An asparagine on a beta strand, with an aspartate on one side and a valine and leucine on the other, marks this site on a flavin reductase family protein from Corynebacterium tapiri. The binder is a nanobody, numbered sequentially rather than by an antibody scheme. All structures and effects on binding here are computed, not measured.

Target: MRRKLTVPTIADVYRAIPTPITAVAARVGEQDIAMVLSSFVALSDDPALVGISVKRGSSTWPLLREATSLGINILTGGHSGLIDSYSLPSHERLVGSTYRADAGAIIIADAPTSLVCHIEREIEMGDHIFVVLAVDNVLHDPKIGRPIVHHQRRVTELMEYQI

Starting nanobody: QVQLQESGGGLVQAGGSLRLSCAASGRVTNILRMGWYRQAPGKERELVATIYNVGSARYADSVRGRFTIARDNAKNTVYLQMNSLNPEDTAVYYCNAGIITLPRAKSYDYWGQGTQVTVSS

Round 1 makes the binder mutations L32G, S56R and K106R. Leu32 in CDR1 rests on target Asn137 and Leu139, Ser56 in CDR2 hydrogen-bonds to target Asp136, and Lys106 in CDR3 grazes target Arg100. The set is predicted to weaken binding, so the starting sequence remains the working design. No reliable pose emerges, though losing the leucine's packing is a plausible cost.

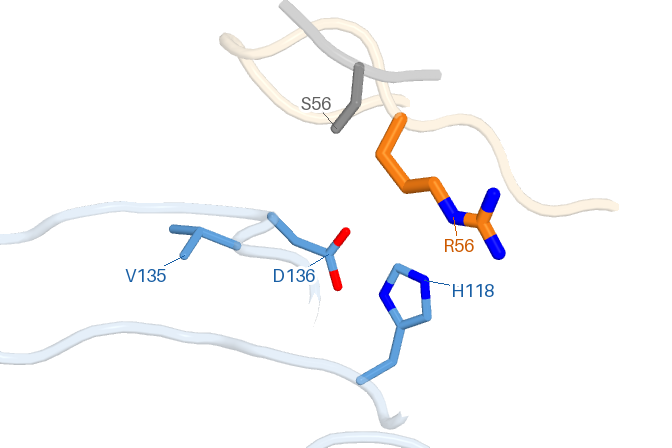
S56R near target His118, Val135 and Asp136, with the old side chain gray, the new one orange and target residues blue. Each close-up shows one of several predicted models, with close polar atoms joined by dashes; the text counts only contacts that most of the models share.

Round 2 tries Y52S, L102N and P103I. Tyr52 in CDR2 lies against target Asp136 and Asn137. In CDR3, Leu102 touches target Leu139 and Ile144, while Pro103 meets that isoleucine and bonds backbone to backbone with target Asp110. The modelled interface improves, and this becomes the working design.

Ser52 hydrogen-bonds to the backbone of target Asp136. Asn102 takes over the Asp110 bond, adds bonds to the target backbone at Ala111 and Pro112, and packs against Leu139, Asp141 and Ile144. Its amide probably satisfies exposed loop backbone as leucine cannot, although the three mutations share the credit.

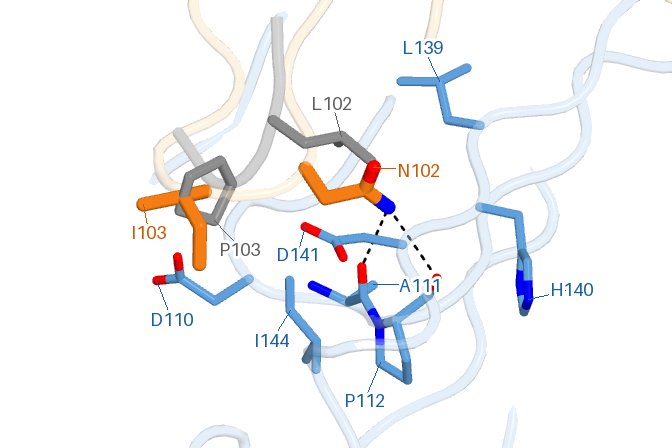
L102N and P103I beside target Asp110, Ala111, Pro112 and Ile144.

Round 3 introduces R104P and A105G. The backbones of Arg104 and Ala105 bond to target Asp110 and Arg100 respectively, and the alanine also touches target Ala109. The pair is predicted to destabilize the complex severely and is dropped. The pose is uncertain, but proline cannot donate a backbone hydrogen bond, and glycine may loosen the loop.

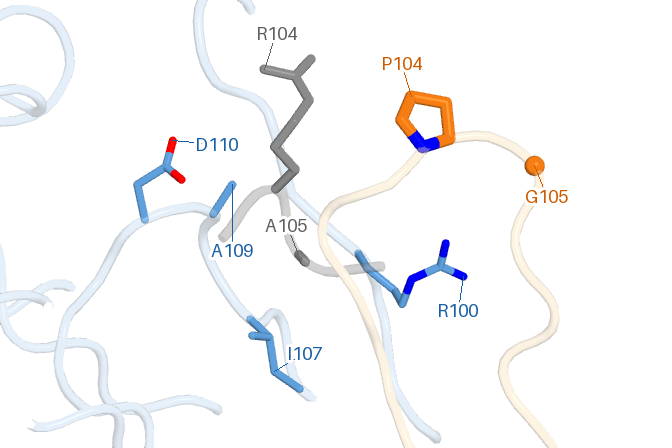
R104P and A105G overlaid on the earlier pose, near target Arg100, Ala109 and Asp110.

Round 4 pairs L32F, at the leucine on target Asn137 and Leu139, with R104G, at the arginine bonded to target Asp110. Binding is predicted to strengthen greatly, and both are kept. Phe32 spreads over target Asn137, Val138 and Leu139, and its backbone bonds to Asn137. Gly104 preserves the Asp110 bond, which needs no side chain. The ring likely covers the strand better, and glycine may help CDR3 settle.

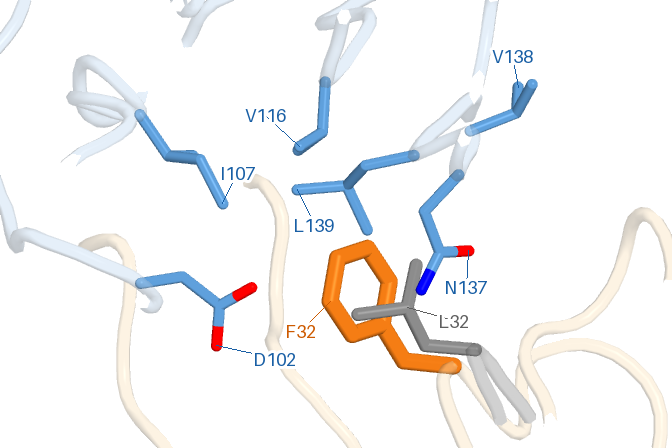
L32F against target Asn137, Val138 and Leu139.

In round 5, N102G and I103P replace the asparagine bonded to the target's Asp110 to Pro112 loop and the isoleucine on target Ile144. This is predicted to be very damaging and is discarded. With no dependable pose to inspect, the missing amide and altered loop geometry are only suspects.

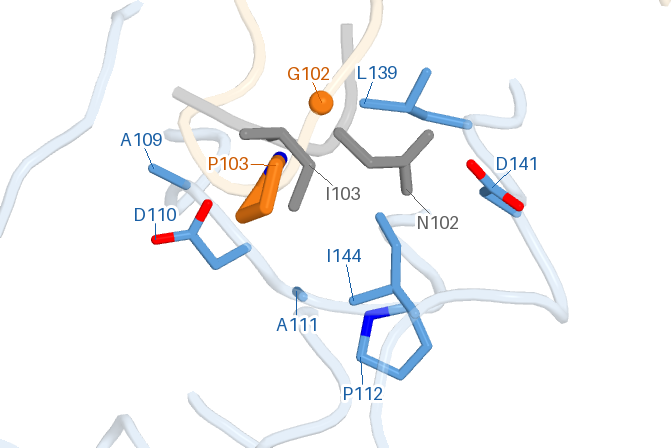
N102G and I103P overlaid on the earlier pose, near target Asp110, Pro112 and Ile144.

Round 6 brings G98V and I103V in CDR3. Gly98 has no consistent target contact, and Ile103 leans on target Ile144. The pair is predicted to be helpful and joins the working design. Val103 still meets Ile144 and Val98 gains no steady partner, so the contacts do not explain the gain.

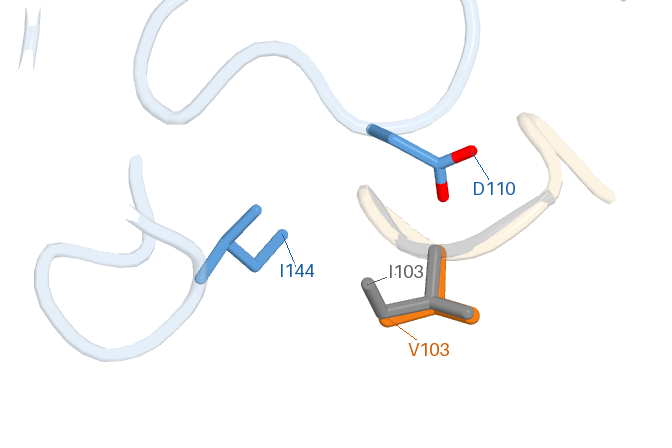
I103V beside target Asp110 and Ile144.

Round 7 combines R33Q, N102F and K106S. Arg33 forms a salt bridge with target Asp102, the binder's Asn102 holds the target loop, and Lys106 brushes target Arg100. The modelled interface deteriorates sharply, and none is kept. The salt bridge disappears, and Phe102 retains the backbone bond to target Asp110 but loses those to Ala111 and Pro112. New packing on target His140 apparently cannot repay the polar losses.

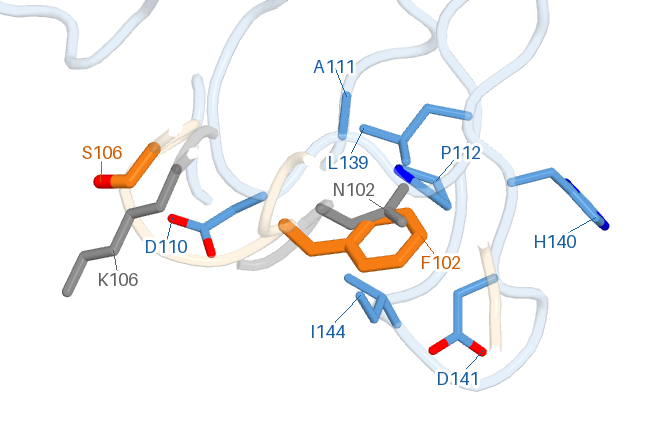
N102F and K106S, with target Ala111, Pro112, Leu139 and His140.

Round 8 tests S52G, N102S and V103P, where the old residues engage target Asp136 and Asn137, the Asp110 loop, and Ile144 respectively. The variant is predicted to be very harmful and is set aside. Gly52 hardly reaches the strand, and Ser102 bonds to target Asp110 and Ala111 but misses Pro112 and Ile144. Serine may be too short to replace asparagine here.

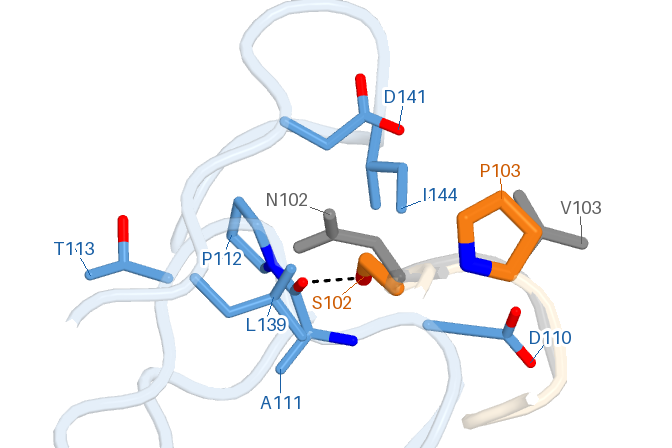
N102S and V103P near target Asp110, Ala111, Pro112 and Ile144.

Round 9 makes S52N, T101R and N102L. Ser52 bonds to target Asp136, Thr101 skims target Leu139, and Asn102 grips the target loop. Binding is predicted to weaken greatly, so the working design stands. No clear pose results. Leucine again lacks the amide, and the two larger replacements could add crowding.

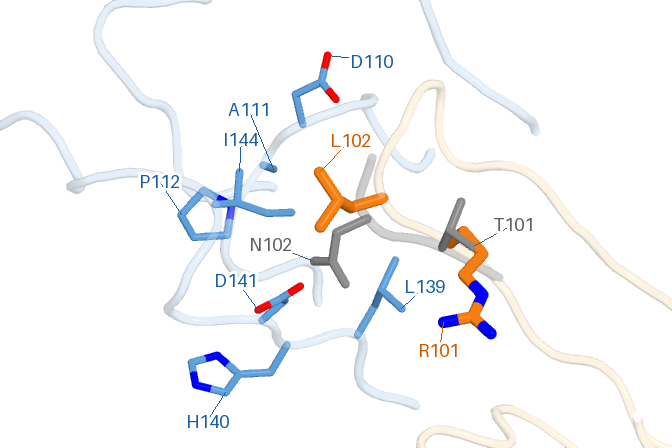
T101R and N102L overlaid on the earlier pose, near target Pro112, Leu139 and Asp141.

Round 10 turns to F32G and N53S. Phe32 now covers target Ile107, Asn137 and Val138, while Asn53 hydrogen-bonds to target Asn137 and the Val138 backbone. These mutations are predicted to destabilize the complex markedly and are dropped. The binder cannot be placed reliably, perhaps because both changes remove support from the same stretch of strand.

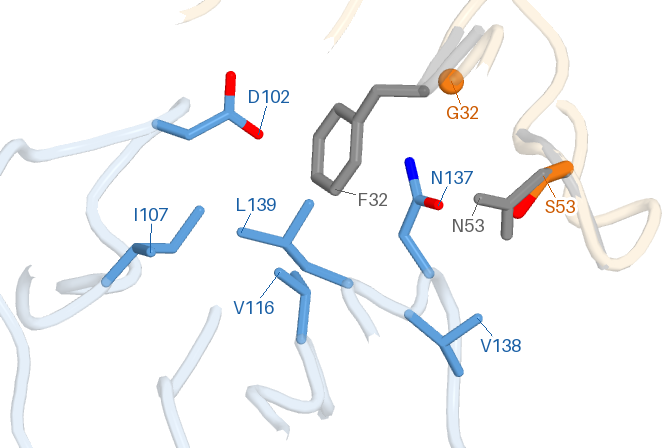
F32G and N53S overlaid on the earlier pose, near target Ile107, Asn137 and Val138.

Round 11 uses F32Y, adding a hydroxyl to the ring over target Asn137, and R58Y, at an arginine that by now has no steady target contact. The modelled interface deteriorates, and neither is retained. Tyr32 gains a hydrogen bond to target Asp102 but no longer packs against Ile107 or Val138, and binder Ser56 loses its bond to target Asp136. The hydroxyl may draw the ring off its hydrophobic seat.

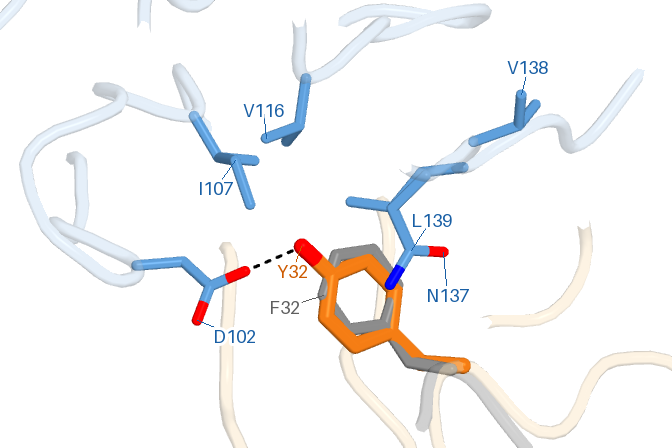
F32Y among target Asp102, Ile107, Asn137 and Leu139.

Round 12 couples F32L with A105V. Phe32 sits on target Ile107, Asn137 and Val138, and Ala105 on target Tyr99, Arg100 and Ala109. The combination is predicted to be harmful and is left behind. Val105 adds contact with target Ile107, but Leu32 touches only Asn137 and Leu139, without the backbone bond. That fits a preference for phenylalanine, though the valine's effect is not isolated.

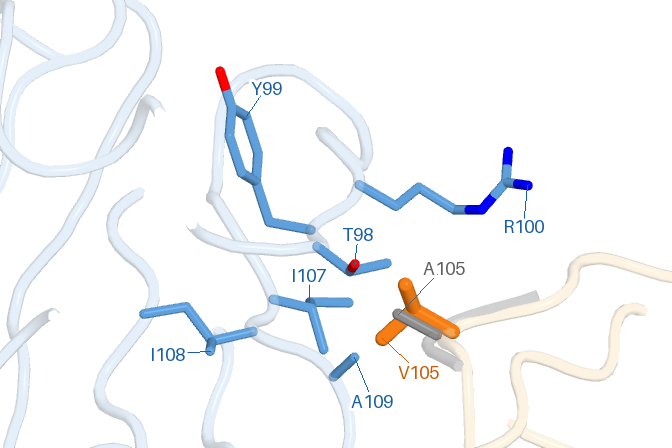
A105V beside target Tyr99, Arg100, Ile107 and Ala109.

Round 13 applies S52G and G104D to residues that bond to target Asp136 and Asp110 respectively. Together they are predicted to weaken binding, leaving the working design unchanged. Both positions lose those bonds, although binder Val103 picks up a backbone bond to Asp110. The missing hydroxyl and a new carboxylate near an acidic target residue could each contribute.

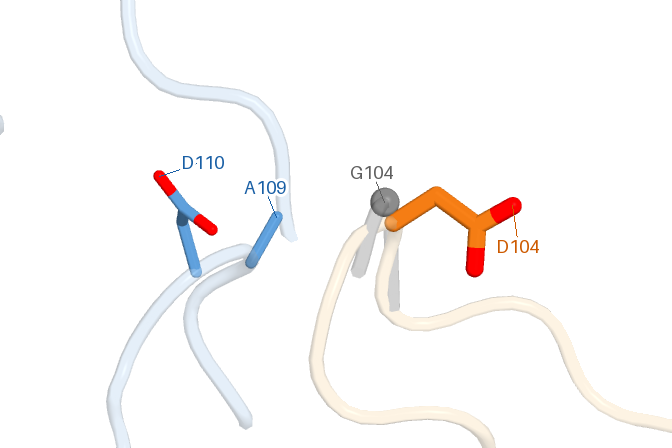
G104D near target Ala109 and Asp110.

Round 14 tries F32S, N53M and K106W. Phe32 and Asn53 both engage target Asn137 and Val138, while Lys106 only just reaches target Arg100. The trio is predicted to be highly damaging and is discarded. There is no trustworthy pose, but removing both ring and amide probably undermines the strand contact, as in round 10.

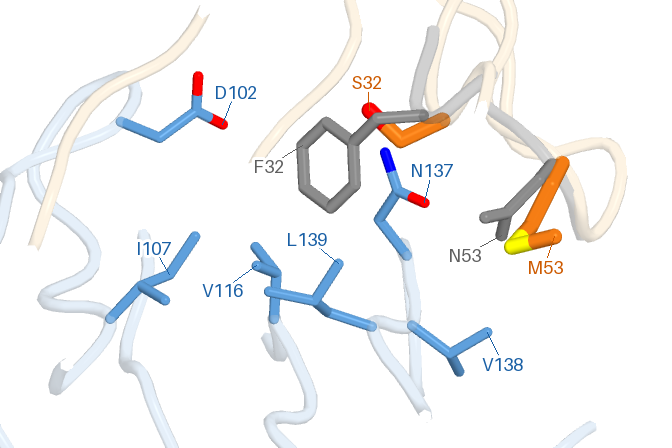
F32S and N53M overlaid on the earlier pose, near target Asn137, Val138 and Leu139.

In round 15, S52N and N53H change the neighbors that bond to the target backbone at Asp136 and Val138. This is predicted to destabilize the complex substantially, and neither carries forward. The pose is unresolved. Both replacements can form hydrogen bonds, so size and geometry may matter more than polarity alone.

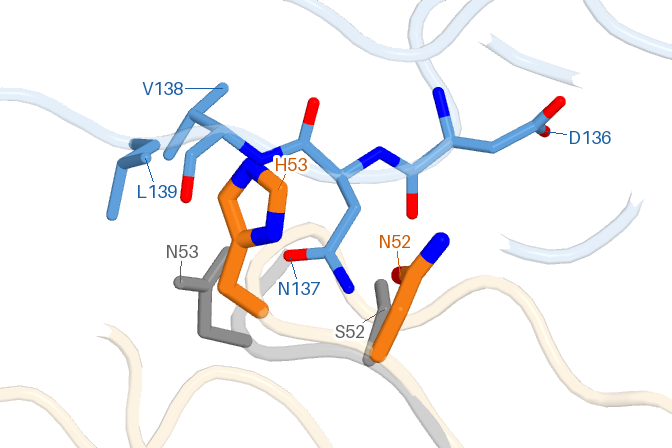
S52N and N53H overlaid on the earlier pose, along target Asp136 to Leu139.

Round 16 makes G104M and K106E. Gly104 bonds through its backbone to target Asp110, and Lys106 lies at the edge of target Arg100. The modelled interface deteriorates, so both are dropped. Met104 keeps the bond, Glu106 forms no salt bridge with the arginine, and binder Phe32 loses contact with target Val138. The local contacts offer no clear explanation.

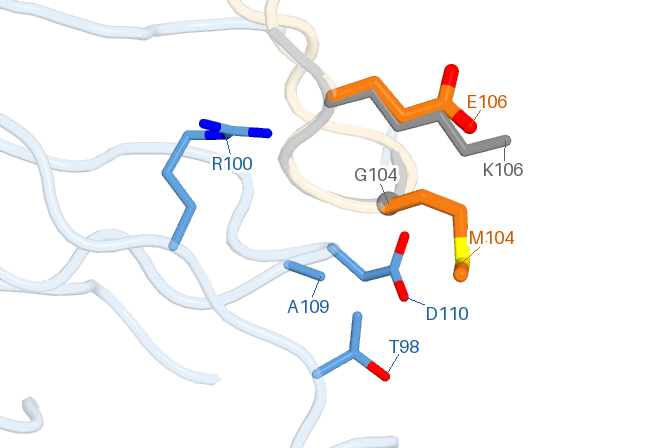
G104M and K106E near target Thr98, Arg100, Ala109 and Asp110.

The best design overall is the one from round 6, carrying L32F, Y52S, G98V, L102N, P103V and R104G. It is predicted to bind far better than the start, with moderate confidence in the modelled interface.

Final nanobody: QVQLQESGGGLVQAGGSLRLSCAASGRVTNIFRMGWYRQAPGKERELVATISNVGSARYADSVRGRFTIARDNAKNTVYLQMNSLNPEDTAVYYCNAVIITNVGAKSYDYWGQGTQVTVSS

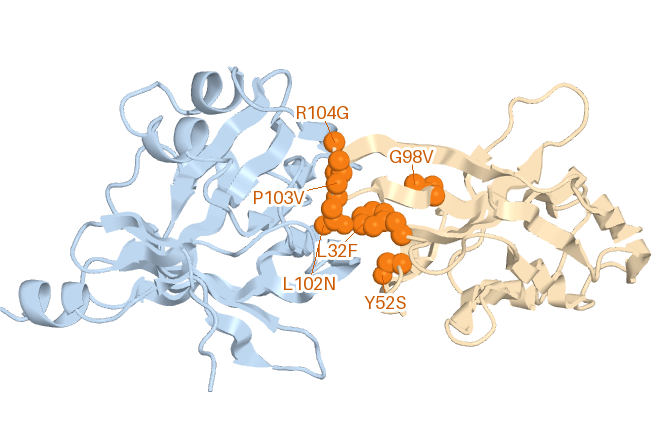
The final complex, with the target pale blue, the binder pale orange and side chains that differ from the start as orange spheres.

The predictions favor a binder that combines hydrophobic cover with short polar side chains reaching the target's backbone. Along the target's Asp136 to Leu139 strand, that means phenylalanine at binder position 32, serine at 52 and asparagine at 53, supported by Val54 and Ser56. Nearby, binder Arg33 pairs with target Asp102, and binder Ile100 covers target Ile107 and Leu139. Around the target's Asp110 loop, they favor asparagine at binder position 102, valine at 103 against target Ile144, and small residues at 104 and 105 that bond through their backbones.

Because mutations always came in groups, the individual preferences are inferences. With that caveat, the predictions argue against shrinking or hydroxylating the binder's Phe32, resizing Ser52 or Asn53, replacing Asn102, and putting proline, aspartate or a long side chain at 104.